The target was a DUF4440 domain-containing protein.

Target sequence: METDNDKLQVLEVTRQLTLLLMIYKNVVEMNKILDPSFTLTHITGYVQSKEEWFSDIESERMKYYSCTEIKASVKIDGDKAIFVGQNLLDAQIWGTRNNWRLQQTMHLEKRNGKWIILKSVATTF

Starting minibinder sequence: MNKNYPTKEQVKETAKHLFEAAKAGDEKKVIAISKLLIMYKSEENKELVEEEIKKGYEILEKAKNQ

Predicted structure:
């Protein structure tokens, strides 16, 4: 069914971001799946532009070591999707290394047959 | 449940980022980093956390007045 295929594609792109690209600091490939105006909201409420986030990654002010997925869900509505994932993220964030318990809510949109991530909002769980 | 608390050394590292934001006059980022420090405050690190946050806001006030 087309909706089930869309769910698998959304899971694939969100997992590619969190389980691979962020860990390997591959901002070039990250840029291909993130909207030009993508924003990241931290658990503190701080909103980063894509450019600020990439700068923090390249400088290792934010460095990701591993990510363990606890649960994930996807809701598809036509060309829009919402992904919710709960992860244990081993990362150094502004000088503190921790195993962060993060729920990431990502909004996506399908463009030219590809799912693009518009924003990610982190909360604790 | 299951919070890992930063060591005093890690608090000092995070404080460097706090002071950078403060010198730039970036109040939103000062608030954000301060909130992160408060969220992960422990009995061991609480005095250092409070001290570093106070320093950050003093730096921010200086930057805003210049």
């Amino acid at each position: 069914m087309e909706t089930d295929n869309d769910k698998l594609q959304v899971l694939e792109v969100t997992r590619q971001l969190t389980l691979l690209l962020m860990i390997y600091k591959n901002v070039v490939e990250m840029n291909k799946i993130l909207d030009p105006s993508f924003t990241l909201t931290h658990i503190t409420g701080y909103v980063q532009s894509k450019e600020e986030w990439f700068s923090d990654i390249e400088s290792e002010r934010m460095k990701y070591y591993s990510c363990t997925e606890i649960k994930a869900s996807v809701k598809i509505d036509g060309d829009k999707a919402i992904f919710v994932g709960q992860n244990l993220l081993d990362a150094q964030i502004w000088g503190t290394r921790n195993n962060w318990r993060l729920q990431q809510t990502m909004h996506l949109e399908k463009r030219n047959g590809k799912w693009i991530i518009l924003k990610s909002v982190a909360t604790t769980f | 449940m299951n919070k890992n608390y930063p060591t005093k050394e890690q608090v000092k590292e995070t404080a460097k980022h706090l002071f950078e934001a403060a010198k730039a006059g970036d109040e939103k980022k000062v608030i954000a980093i301060s909130k992160l420090l408060i969220m992960y405050k422990s009995e061991e690190n609480k005095e250092l956390v409070e001290e570093e946050i106070k320093k950050g806001y003093e730096i921010l006030e200086k930057a805003k007045n210049q």

All structures and outcomes described here were predicted by a model, and none was checked by experiment.

Substituting K to I at position 28 left the design a weaker predicted binder. In the binder's second helix, K28 had only grazed target Y46, yet with isoleucine the model could not place the binder with confidence. So faint a contact did not explain the loss. The starting design remained the incumbent, the best design so far.

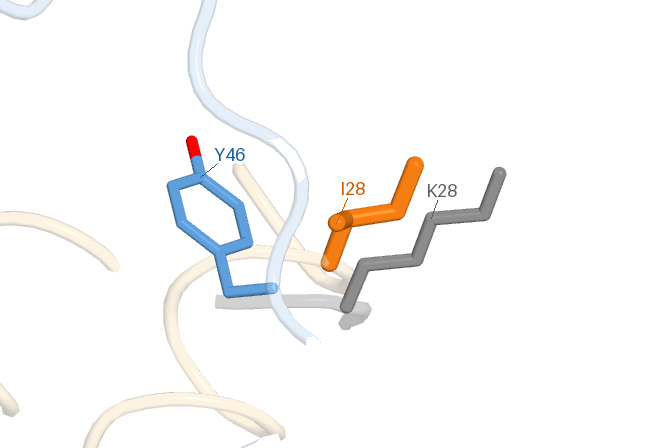
K to I at position 28 beside target Y46, with the old side chain in gray, the new one in orange and target residues in blue. Each close-up shows one of several predicted models, with close polar atoms joined by dashes; the description keeps to bonds found in a majority of the models.

The variant with M to Y at position 1 brought neither gain nor loss in predicted binding. At the binder's N-terminus, methionine had brushed target R101, whereas tyrosine packed against it. The fuller contact brought no evident benefit, and methionine stayed.

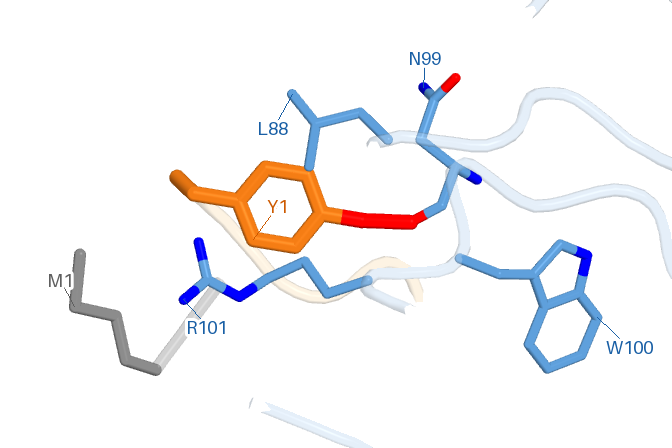
M to Y at position 1 near target N99, W100 and R101, with the old binder laid onto the new pose.

K to R at position 29 registered as a gain in predicted affinity. In the second helix, lysine had packed against target Y46 and W94 and formed a salt bridge with E52. Arginine gave up that packing but bridged to both E52 and D56, while binder M39 gained contact with target T44. The broad guanidinium group probably served the two carboxylates well enough to offset the nearby positive charge of target R61. This variant became the incumbent.

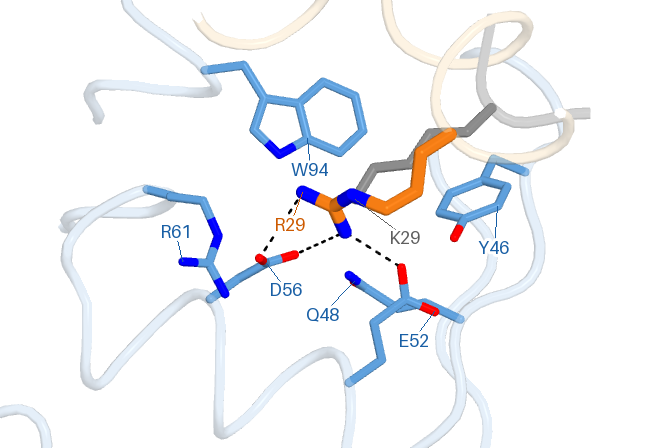
K to R at position 29 among target Y46, E52, D56, R61 and W94.

According to the model, M to F at position 39 greatly diminished binding. Methionine in the second helix had rested against target I43 and T44, and phenylalanine left no reliable binding arrangement. A rigid ring may have fitted poorly where a flexible chain could adapt. The substitution was discarded.

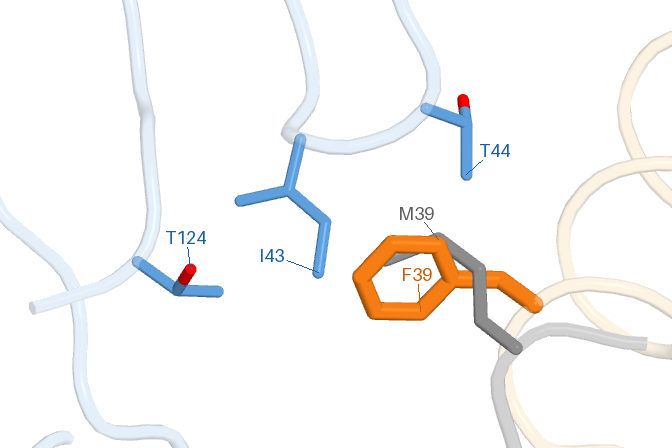
M to F at position 39 near target I43, T44 and T124.

With M to Q at position 1, computed binding was about the same as for the incumbent. There the terminal methionine packed against target R101, whereas glutamine found no lasting partner. The contact therefore seemed dispensable, and the incumbent stood.

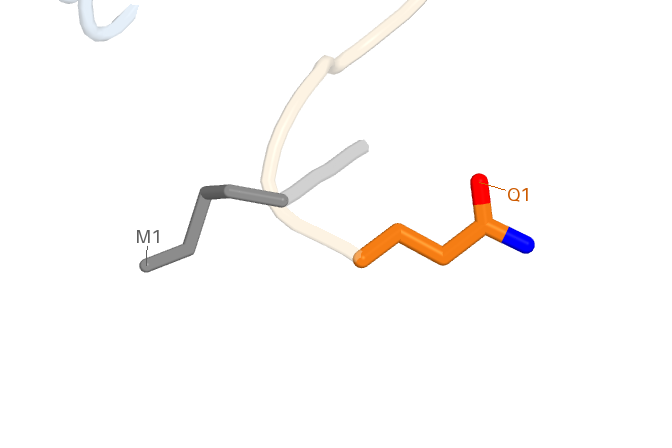
M to Q at position 1, with the old binder laid onto the new pose and no target residue close enough to be drawn.

Carrying M to F at position 1, the binder was expected to hold the target about as well as before. Phenylalanine lay against target T124 in place of R101. Exchanging one terminal contact for another apparently mattered little, and methionine was again retained.

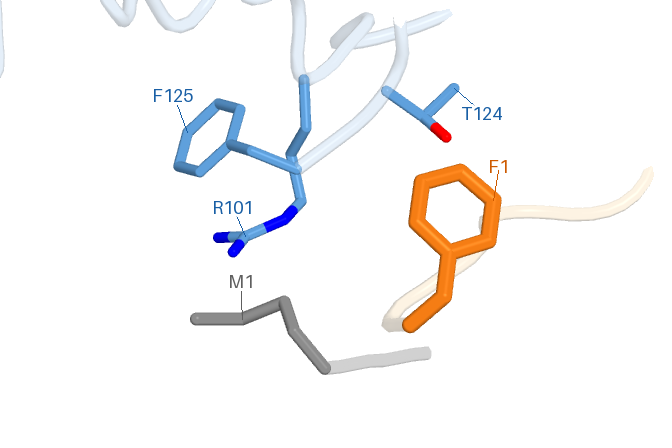
M to F at position 1 near target R101, T124 and F125.

Substituting A to M at position 32 made the design a weaker predicted binder than the incumbent. From the second helix, both side chains packed against target Y46 and W94, but with methionine, binder T14 and I33 lost their packing on W94. The longer side chain may have crowded its neighbours away from the tryptophan, and alanine was kept.

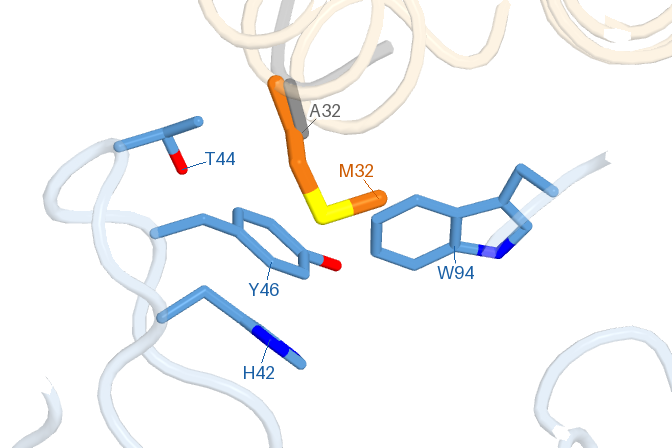
A to M at position 32 beside target T44, Y46 and W94.

The variant with P to M at position 6 was one to keep, with far better predicted binding. Proline in the binder's N-terminal loop had scarcely reached target T96. Methionine packed against it, and binder Q10 now did so too, although binder T14 lost its packing on target W94. A longer nonpolar side chain, a backbone freed from the proline ring, or both may have helped the loop settle. This variant became the incumbent.

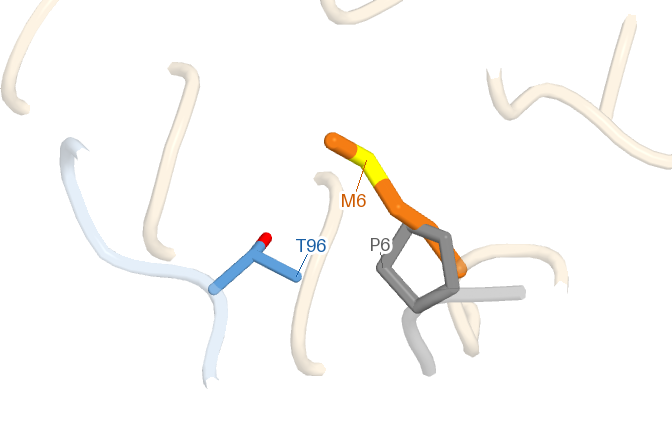
P to M at position 6 beside target T96.

R to Y at position 29 registered as a large loss of predicted affinity. Tyrosine hydrogen-bonded to target Q48 and D56 and packed against R61 and W94, replacing arginine's contact with Y46 and its salt bridges to E52 and D56. Contacts also shifted elsewhere, with binder T14 losing its hydrogen bond to the backbone of target W94. Neutral hydrogen bonds were apparently a poor exchange for charge pairing, so arginine stayed.

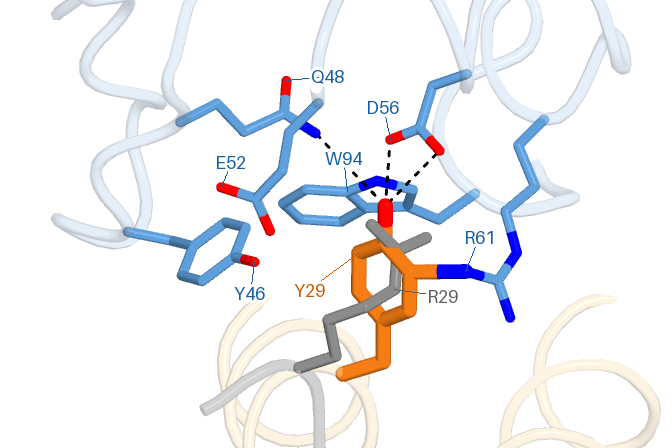
R to Y at position 29 among target Q48, E52, D56, R61 and W94.

In the model, combining E to A at position 13, R to Q at position 29 and Y to Q at position 40 sharply reduced binding. Binder E13, in the first helix, had lain against target G95, R29 had supplied the salt bridges, and Y40, in the second helix, had packed against target I43 and W100. The variant could not be docked with confidence and was dropped. Losing the charge at position 29 was a plausible cause, but the three effects could not be separated.

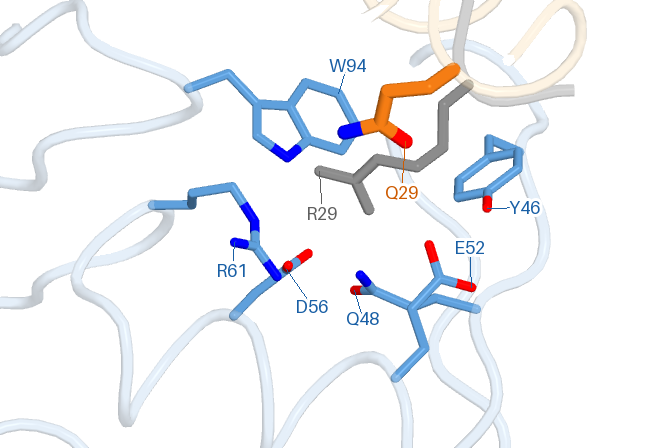
R to Q at position 29 near target Y46, E52, D56 and R61.

With M to K at position 39, predicted binding was far weaker than for the incumbent. Lysine still packed against target I43 but exchanged T44 for T124, and its charge may have been costly to shield from water. Taken with the phenylalanine result, this suggested a need for a side chain both flexible and uncharged. Methionine was retained.

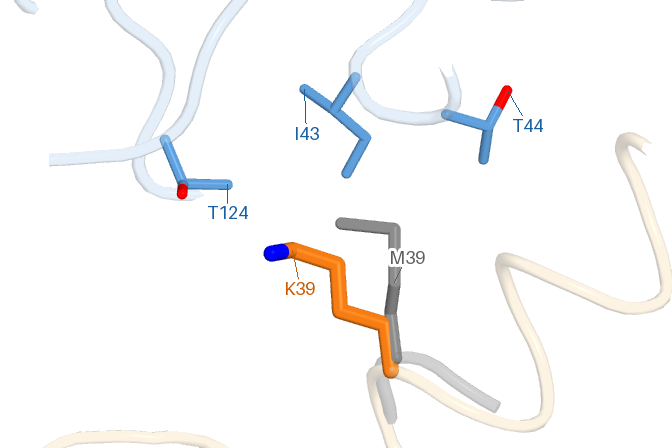
M to K at position 39 near target I43, T44 and T124.

Carrying E to R at position 13, R to G at position 29 and K to R at position 35, the binder was expected to hold the target much less well. No dependable complex emerged, whereas the original residues had engaged target G95, the E52 and D56 pair, and T44, respectively. Glycine removed the salt-bridging side chain and may also have loosened the second helix, although no single substitution could be blamed. The incumbent stood.

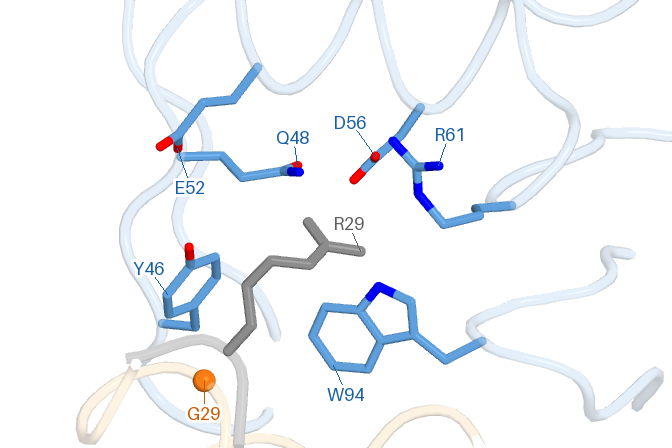
R to G at position 29 near target Y46, E52, D56 and R61.

Substituting Q to T at position 10, K to L at position 35 and Y to W at position 40 left a far weaker predicted binder. In the first helix, Q10 had packed against target T96 and hydrogen-bonded to the backbone of R97. Binder K35 had rested on target T44, and binder Y40 on target I43 and W100. The variant's placement was too uncertain for contacts to reveal the cause, and none of the three was carried forward.

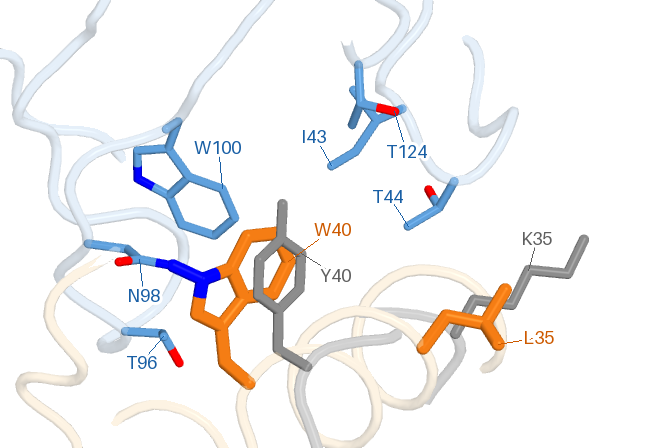
Y to W at position 40 and K to L at position 35 near target I43, T44 and W100.

The variant with Q to D at position 10, L to F at position 36 and K to A at position 41 bound better in the prediction and became the incumbent. In the second helix, leucine had packed against target T44 and W100, and phenylalanine reached I93 and W94 as well. Aspartate kept the contact with target T96 but lost the hydrogen bond to R97. Binder K3 now bonded to target R97 and N98, while binder N4 let go of N98. Loop position 41 had no persistent target contact before or after. Fuller hydrophobic packing by F36 was an attractive explanation, but no variant isolated it.

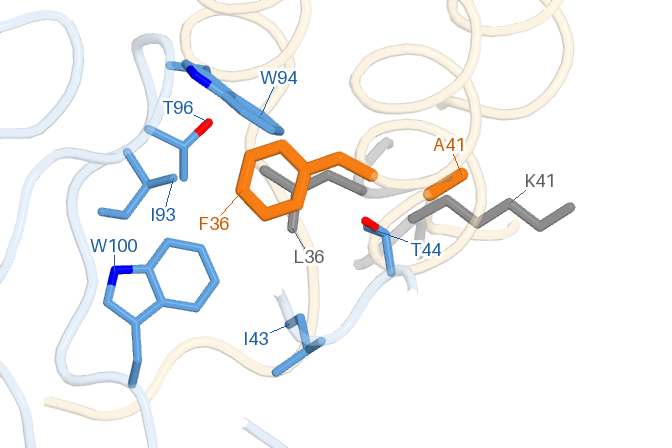
L to F at position 36 and K to A at position 41, with target T44, I93, W94 and W100.

F to Y at position 36 registered as a steep fall in predicted affinity. Tyrosine still packed against target I93, W94 and W100 and added a hydrogen bond to the I93 backbone. However, it lost target T44, and binder R29 lost the packing on target Y46 that it had in the incumbent. Burying the hydroxyl probably cost more than the new bond repaid, and phenylalanine stayed.

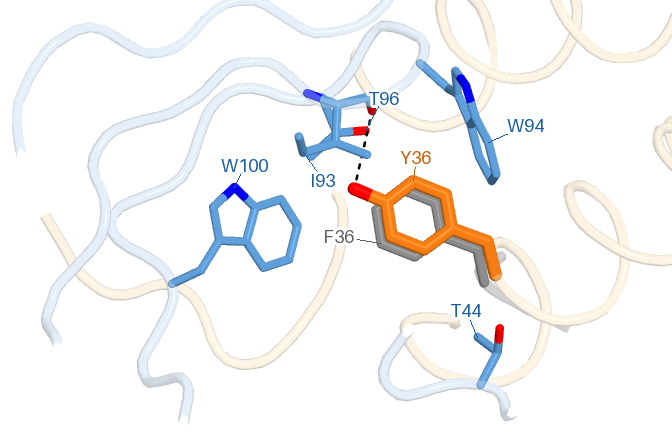
F to Y at position 36 among target T44, I93, W94 and W100.

By the model's account, I to T at position 33 had essentially no effect on binding. Both branched side chains packed against target W94 from the second helix, so the smaller, more polar one seemed sufficient. The incumbent kept isoleucine.

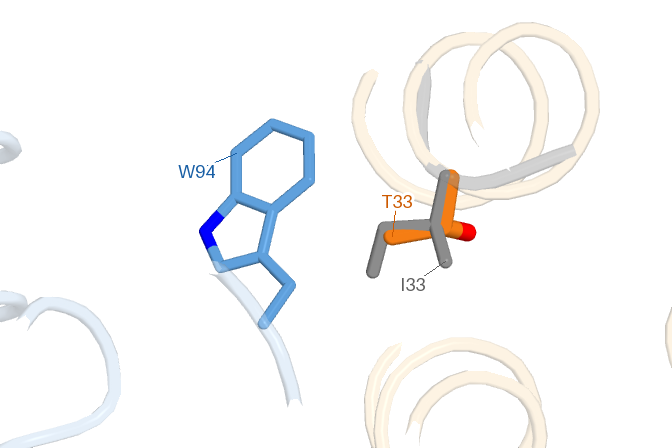
I to T at position 33 beside target W94.

With D to L at position 10, computed binding was far weaker than for the incumbent. Leucine still packed against target T96, but binder K3 lost its hold on target R97 and N98, and binder N4 returned to N98. Aspartate may have helped position the N-terminal loop, since that K3 arrangement had also been absent with glutamine. Aspartate was retained.

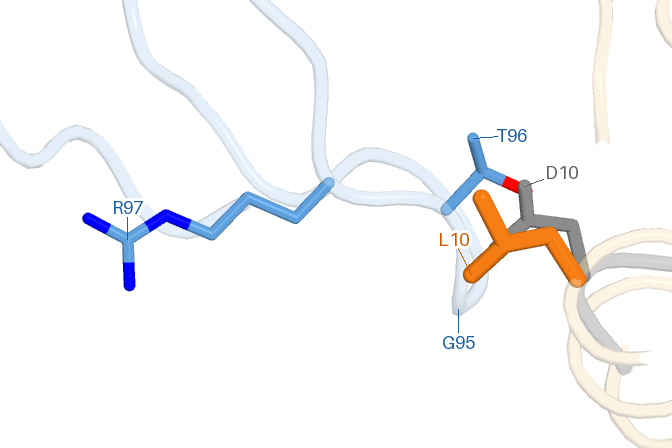
D to L at position 10 near target G95, T96 and R97.

The best design overall carried P to M at position 6, Q to D at position 10, K to R at position 29, L to F at position 36 and K to A at position 41. Its interface was modelled with confidence, and its predicted binding was far better than that of the starting design.

Final sequence: MNKNYMTKEDVKETAKHLFEAAKAGDEKRVIAISKFLIMYASEENKELVEEEIKKGYEILEKAKNQ

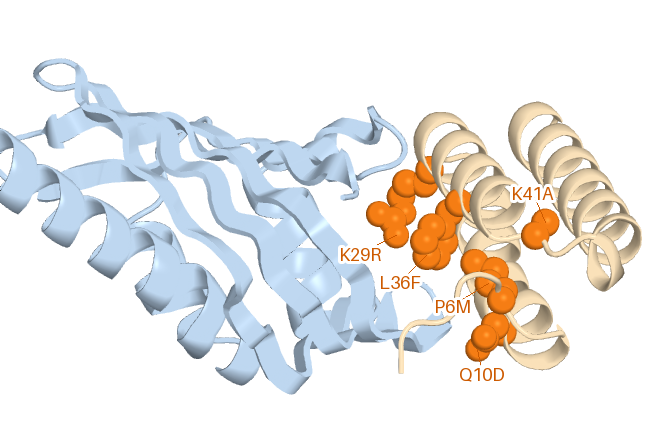
The whole final complex, with the target in pale blue, the binder in pale orange and the side chains that differ from the start as orange spheres.

Taken together, the predictions favored a second helix that combined charge pairing with closely fitted packing. This meant arginine at position 29 facing target E52 and D56, a small residue at 32 against Y46 and W94, phenylalanine at 36 among T44, I93, W94 and W100, and flexible, uncharged methionine at 39 against I43 and T44. Beside target T96, they favored methionine at binder position 6 and aspartate over leucine at 10. Positions 1 and 33 tolerated the substitutions tried, while 13, 35 and 40 touched the target but were never varied alone. The predictions disfavored removing the positive charge at 29, adding bulk at 32 or a hydroxyl at 36, placing a ring or a charge at 39, and putting isoleucine at 28.